# Editing a nanobody against a VCBS repeat-containing protein

The target is a VCBS repeat-containing protein from *Chryseotalea sanaruensis*.

Target sequence: MFGQTNYISKDSLFRFKLSGNLEKVDEEGFHTIDTLEIIHTTSNRIIQTIKPDTKFENPNNYEAWKIIDINYDGNEDFILISGNGQYRDILYDFYIYDIKTGLFSKWESEFNDGANLINVRPSFDVVNKTITTYWHNTDTFQKTSIFKFFNGEYQLVEEYNQELDKETNGKFLITTHKKMVEGKWKLMEFEMISLQKEN

Starting nanobody, numbered sequentially along the chain: QVQLVESGGGLVQAGGSLRLSCAASGFTFIILSGHWYRQAPGKEREWVAAIDFRDGTTHYADSVKGRFTISRDNAKNTVYLQMNSLKPEDTAVYYCNVRVLGPRGERASYWGQGTQVTVSA

Backbone model:
Amino acid sequence: MFGQTNYISKDSLFRFKLSGNLEKVDEEGFHTIDTLEIIHTTSNRIIQTIKPDTKFENPNNYEAWKIIDINYDGNEDFILISGNGQYRDILYDFYIYDIKTGLFSKWESEFNDGANLINVRPSFDVVNKTITTYWHNTDTFQKTSIFKFFNGEYQLVEEYNQELDKETNGKFLITTHKKMVEGKWKLMEFEMISLQKEN
Amino acid sequence: QVQLVESGGGLVQAGGSLRLSCAASGFTFIILSGHWYRQAPGKEREWVAAIDFRDGTTHYADSVKGRFTISRDNAKNTVYLQMNSLKPEDTAVYYCNVRVLGPRGERASYWGQGTQVTVSA
Repeated sequence: MFGQTNYISKDSLFRFKLSGNLEKVDEEGFHTIDTLEIIHTTSNRIIQTIKPDTKFENPNNYEAWKIIDINYDGNEDFILISGNGQYRDILYDFYIYDIKTGLFSKWESEFNDGANLINVRPSFDVVNKTITTYWHNTDTFQKTSIFKFFNGEYQLVEEYNQELDKETNGKFLITTHKKMVEGKWKLMEFEMISLQKEN
Repeated sequence: QVQLVESGGGLVQAGGSLRLSCAASGFTFIILSGHWYRQAPGKEREWVAAIDFRDGTTHYADSVKGRFTISRDNAKNTVYLQMNSLKPEDTAVYYCNVRVLGPRGERASYWGQGTQVTVSA
């Protein structure tokens, strides 16, 4: 069922109106995010309309959007579901308020692709200024990445990784825990778990 | 760059022994694990043995259990393969492979050039 959700910013300057098949799926079985209207509260004028036109599956009912100060500049920002990754991962687009333009723009992070994704199931810790992400695309692949905001940017500071070892044709499940300590990566844990049956 | 130097291959009679060595050198890295693979003529490369460089845990293919022993020396960044009770079917090019954690936190693996082991009847 098509629906609308409203949020008023903490400074009461903006009202956000999100529309789509948010809680219930459409007739094809997908959730959708159709529009986000950003409204200046005192004038009641729409100052920005974002049309992501996103279809996605959400069997675990993750929140479609979240209002949060992502870059710690004192202005609220937001994230929106942008689609699925492989095996029902949930991906988000990050939008940052630009005080110079008065508009929200999509943030392009170097961590939107590659070995560690900042935009997969992000969990924000505003006290420690971290984003923890959970990338679980198969029973034999699980990755938790921790990004810390420092000097105006996010940096990877910790990773838990479990994956099937392709070079042995899957004879092992490999787990690694690494952490950034005083500017250097340290190996905290490593394990090779044999998947071979004992005779 | 990381370089692997393999040694210890050769010709040996069935029932004999050989010890292979693979020394890793180069940029700063942490070795996670050491491996030996082998490839006989006309066959696919097969995994033979592995050692966890952190705790010394070893693993073996069924075909070599009880005859081969993998070991490491963390101070020398070296992995070894002691091959005892050699059989003609052990004849192959043996390849060293190391899995590392690099200075930027990246996982990588490096391969040696291979060393021939020939076991005569």

All structures and binding outcomes here are computed predictions, and none comes from an experiment.

## The CDR loops at target F190 and E167

Q: The first candidate carries R54K in CDR2, where the nanobody's arginine hydrogen-bonds to the backbone of target L187 and M188. Is it predicted to lose affinity?

A: Yes, predicted affinity is lost, so the starting design remains the parent, the best design so far. No reliable binding pose emerges. Lysine keeps the charge but may not reproduce the hydrogen bonds of arginine's forked tip.

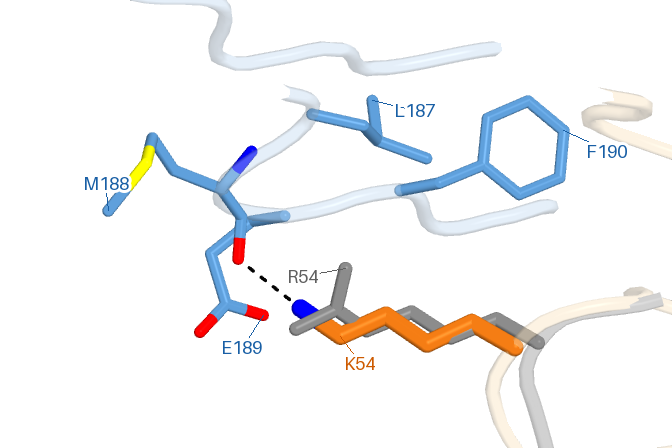
R54K beside target L187, M188, E189 and F190, with the old side chain gray, the new one orange and target residues blue. Dashes in these pictures mark polar contacts in a single prediction; only those that persist from model to model count as bonds in the text.

Q: In CDR3, R99 forms salt bridges with target D165 and E167 and rests against the latter. What is the modelled binding outcome of R99W?

A: A large reduction, and the parent stays. The candidate's placement is uncertain, but neutral, bulky tryptophan presumably leaves this acidic loop without its charge partner.

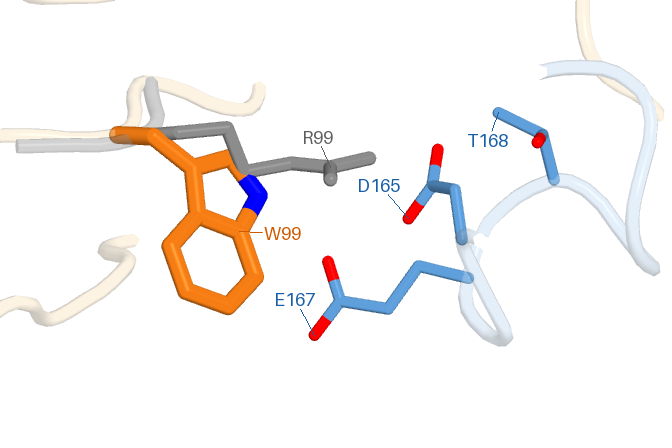
R99W overlaid on the parent's pose, near target D165, E167 and T168.

Q: D52 in CDR2 lies against target F190. After D52W, does predicted binding go down?

A: Yes, it goes down sharply, and the edit is dropped. There is no dependable structure to inspect, though tryptophan may be too large for the space.

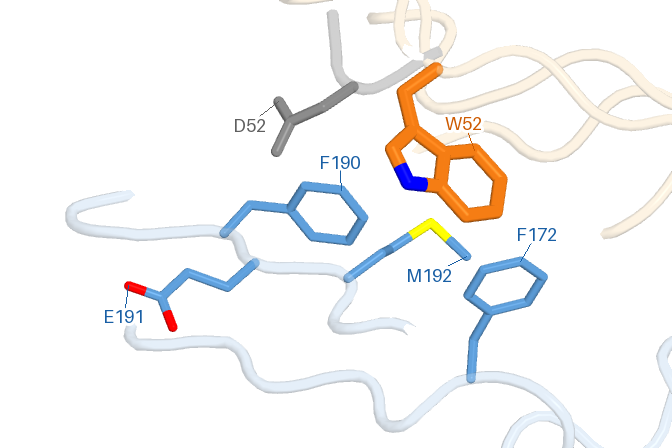
D52W with target F172, F190, E191 and M192.

Q: L32 in CDR1 nestles against target L187 and F190. Is L32N an expected gain or loss for binding?

A: Seemingly a large loss, so leucine stays. The candidate finds no convincing pose. Asparagine is similar in size but polar, which probably makes it a poor partner for these hydrophobic residues.

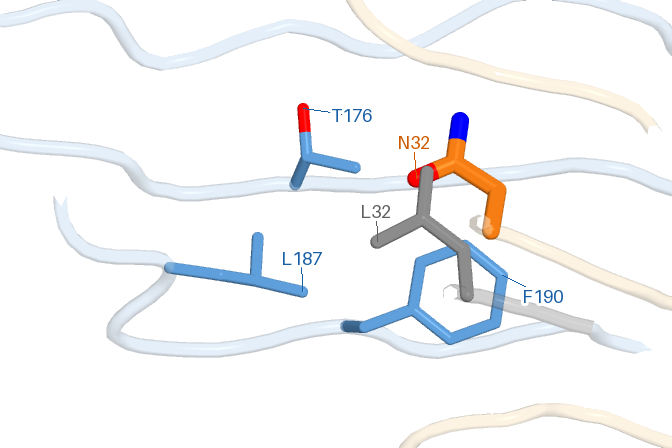
L32N with target T176, L187 and F190.

Q: D52H puts histidine in place of the CDR2 aspartate touching target F190. Does this candidate lose predicted affinity?

A: Yes, a great deal, and the parent is unchanged. The new contacts cannot be assigned reliably. Both ring-shaped replacements fare badly, suggesting that the position needs aspartate's small size, its charge, or both.

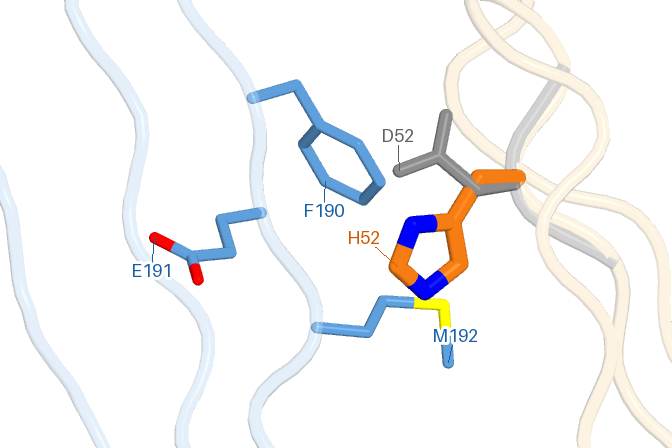
D52H overlaid on the parent's pose, near target F190, E191 and M192.

Q: F53 in CDR2 makes no lasting contact with the target. What does F53W do to computed binding?

A: It brings an improvement, and this candidate becomes the parent. W53 has no consistent target contact either. Elsewhere, nanobody R107 gains a salt bridge with target E159 while coming close to the like charge of target K178. The effect may be indirect, as the contacts at position 53 do not explain it.

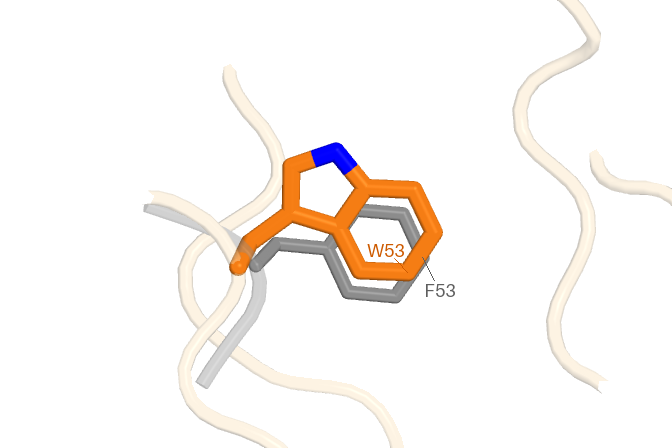
F53W, with no target residue near enough to be drawn.

## CDR3 at target L187 and E167

Q: L101 in CDR3 leans on target K178 and L187. Does modelled binding fall after L101R?

A: Yes, it falls steeply, and the F53W parent stays. No trustworthy pose is found. A positive charge would plausibly be repelled by target K178 and poorly accommodated beside target L187.

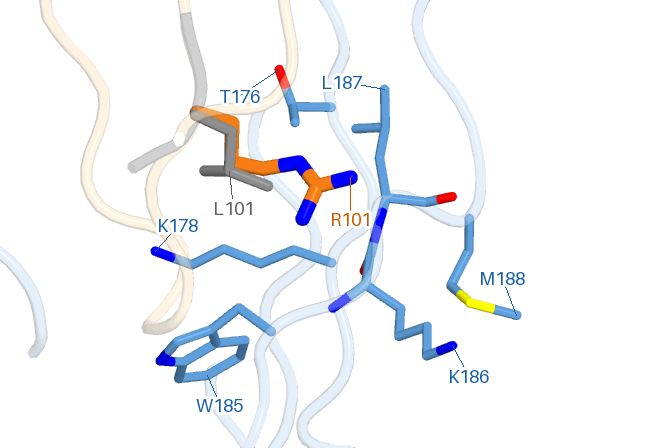
L101R overlaid on the parent's pose, with target residues including K178, W185 and L187.

Q: S109 in CDR3 hydrogen-bonds to target E167. Is S109K a gain or a loss for predicted binding?

A: Seemingly a heavy loss, so the edit is discarded. The binding arrangement is unresolved. Although lysine complements the acidic loop in charge, it may be too long to replace serine's close hydrogen bond.

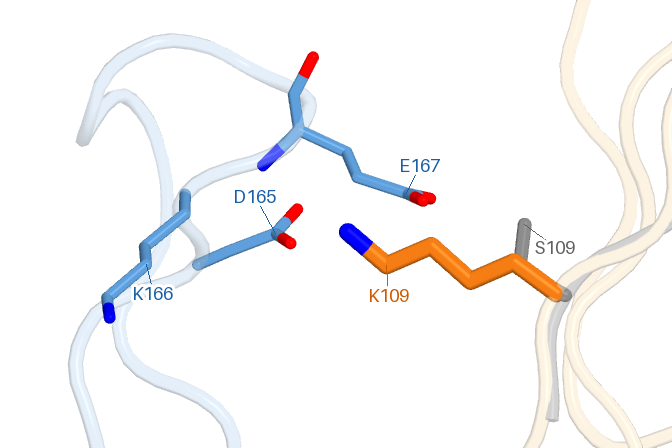
S109K overlaid on the parent's pose, near target D165, K166 and E167.

Q: S109G removes the side chain of that same serine, the partner of target E167. Is this candidate expected to lose affinity?

A: Yes, expected affinity drops greatly, and serine is retained. Again the pose is uncertain. With longer and shorter replacements both doing poorly, the hydroxyl's placement probably matters. Glycine may also loosen the loop.

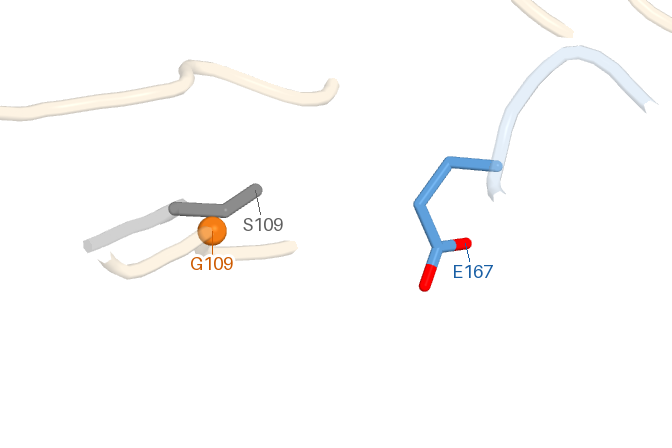
S109G beside target E167.

Q: L101Q swaps the CDR3 leucine touching target K178 and L187 for glutamine. What is the predicted binding outcome?

A: A large reduction, leaving the parent in place. The candidate cannot be placed with confidence. Since uncharged glutamine suffers as arginine does, polarity at this contact is a likely shared problem.

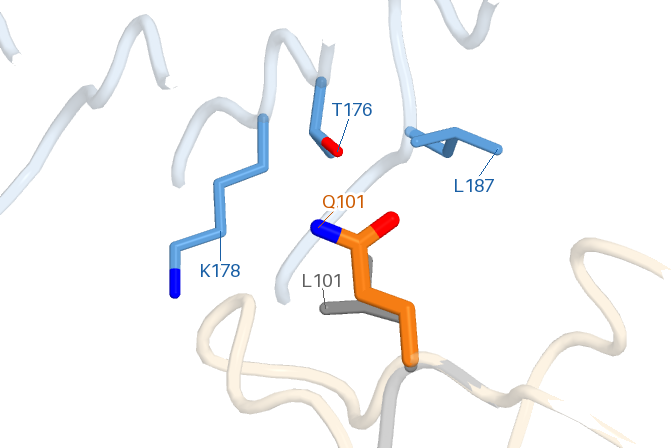
L101Q overlaid on the parent's pose, near target T176, K178 and L187.

## CDR3 at target W185 and K178

Q: R104 in CDR3 uses its backbone to hydrogen-bond to target W185. After R104Y, does computed binding go down?

A: Yes, a long way, and the edit is not kept. Y104 preserves the backbone bond. Nanobody R107, however, loses its salt bridge with target E159, along with its proximity to the like charges of target K143 and K178. Tyrosine may shift the loop, but these mixed changes do not clearly explain so large a drop.

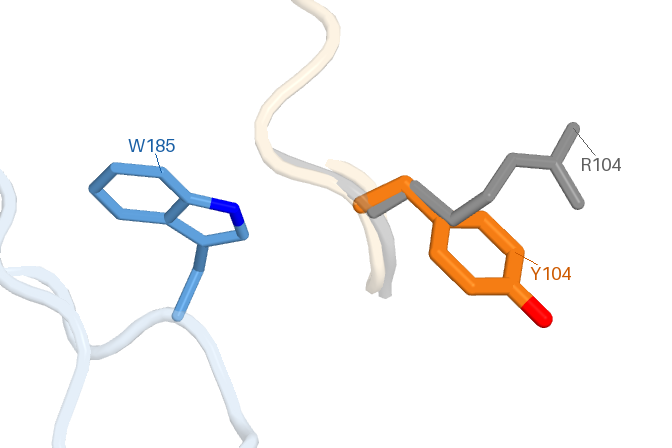
R104Y beside target W185.

Q: L101W places tryptophan where the CDR3 leucine meets target K178 and L187. Is that a modelled gain or loss for binding?

A: Seemingly a large loss, and the parent stands. W101 keeps those contacts and reaches target W185, while the backbone of nanobody Y60 gains a hydrogen bond to target Q196. However, nanobody I30 and L32 lose contact with target L187, and nanobody R104 loses its backbone bond to target W185. The bulky double ring may make room for itself by displacing its neighbours.

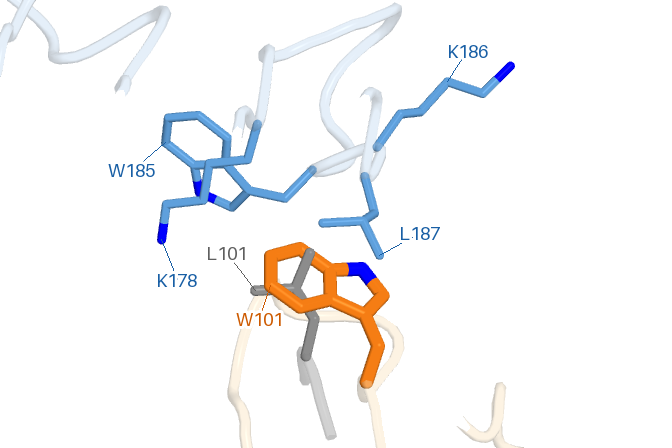
L101W with target K178, W185, K186 and L187.

Q: R104G strips the side chain from the CDR3 residue whose backbone bonds to target W185. Does the candidate lose predicted affinity?

A: No, predicted affinity is roughly preserved, and without a gain the parent keeps R104. G104 makes the same backbone bond. Arginine's side chain therefore seems dispensable, and the trouble with R104Y probably comes from something tyrosine introduces, such as rigid bulk.

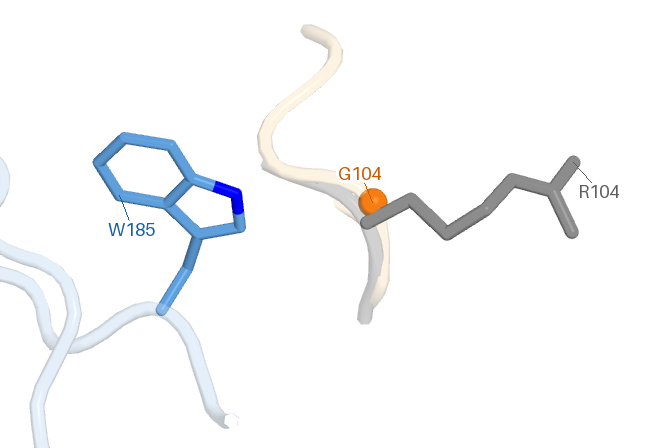
R104G beside target W185.

Q: R107 in CDR3 forms a salt bridge with target E159 and touches target N161, but sits near the positive charges of target K143 and K178. What is the expected binding outcome of R107F?

A: An improvement, so R107F joins F53W in the parent. F107 lies against target T176 and K178, and nanobody H35 gains contact with target M192. Removing charge repulsion and setting a ring against lysine's hydrocarbon stem probably outweigh the lost salt bridge.

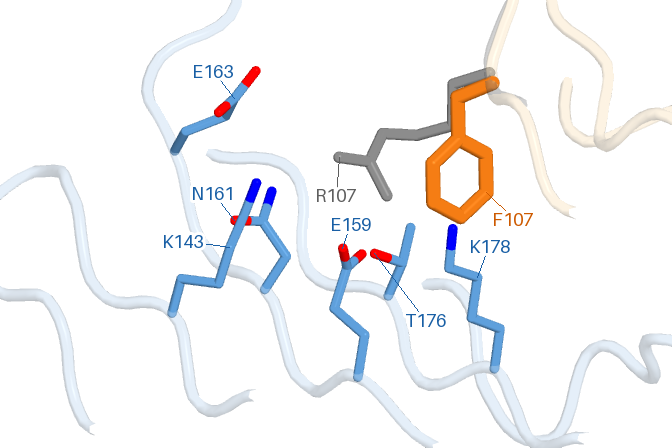
R107F with target K143, E159, N161, E163, T176 and K178.

Q: L101F puts phenylalanine in place of the CDR3 leucine resting on target K178 and L187. Does predicted binding go down?

A: No, it goes up instead, and the edit is carried forward. F101 keeps those contacts and adds target W185 and K186. Nanobody F107 now reaches target L187 and nanobody A50 meets target F172, while nanobody H35 and A50 lose contact with target M192. Phenylalanine seems large enough to extend the packing yet, unlike tryptophan, small enough to preserve nanobody R104's backbone bond.

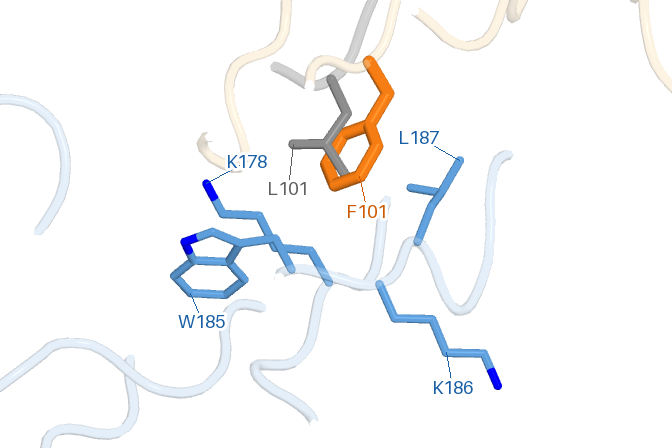
L101F with target K178, W185, K186 and L187.

## The whole interface

The best design combines F53W, L101F and R107F. It is predicted to bind far better than the starting nanobody, and its interface is modelled with confidence.

Final sequence: QVQLVESGGGLVQAGGSLRLSCAASGFTFIILSGHWYRQAPGKEREWVAAIDWRDGTTHYADSVKGRFTISRDNAKNTVYLQMNSLKPEDTAVYYCNVRVFGPRGEFASYWGQGTQVTVSA

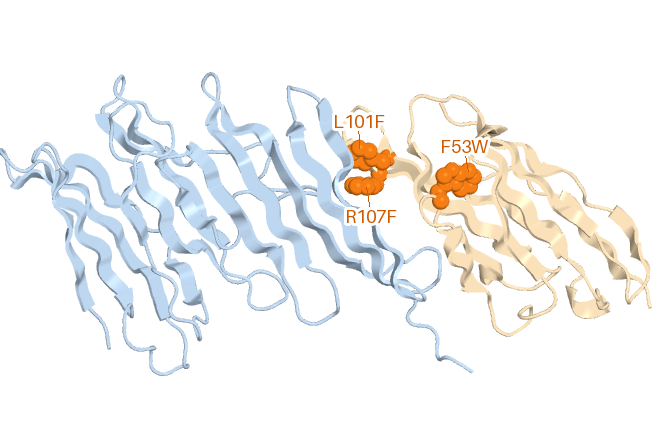
The final complex, with the target pale blue, the nanobody pale orange and the side chains changed by F53W, L101F and R107F as orange spheres.

At the target's acidic loop, the predictions favor nanobody R99 pairing with target D165 and E167, and the small hydroxyl of nanobody S109 bonding to target E167. They disfavor tryptophan at position 99 and lysine or glycine at 109. Nanobody Y37 also holds target E167, while nanobody W47, A50 and H59 gather around target F172, though these nanobody positions are untested.

Along the target's strands, the predictions favor hydrophobic side chains of fitting size: nanobody L32 against target F190, and nanobody F101 and F107 against target K178 and L187. Avoid polar replacements at 32 and 101, and tryptophan at 101. Nanobody positions 104 and 105 contribute backbone hydrogen bonds to target W185 and K178 respectively, and 104 tolerates glycine but not tyrosine.

In CDR2, the predictions favor aspartate over histidine or tryptophan at 52, tryptophan over phenylalanine at 53, and arginine over lysine at 54. None of these makes a steady target contact in the final model, so a lack of contacts does not mean a position is free to change.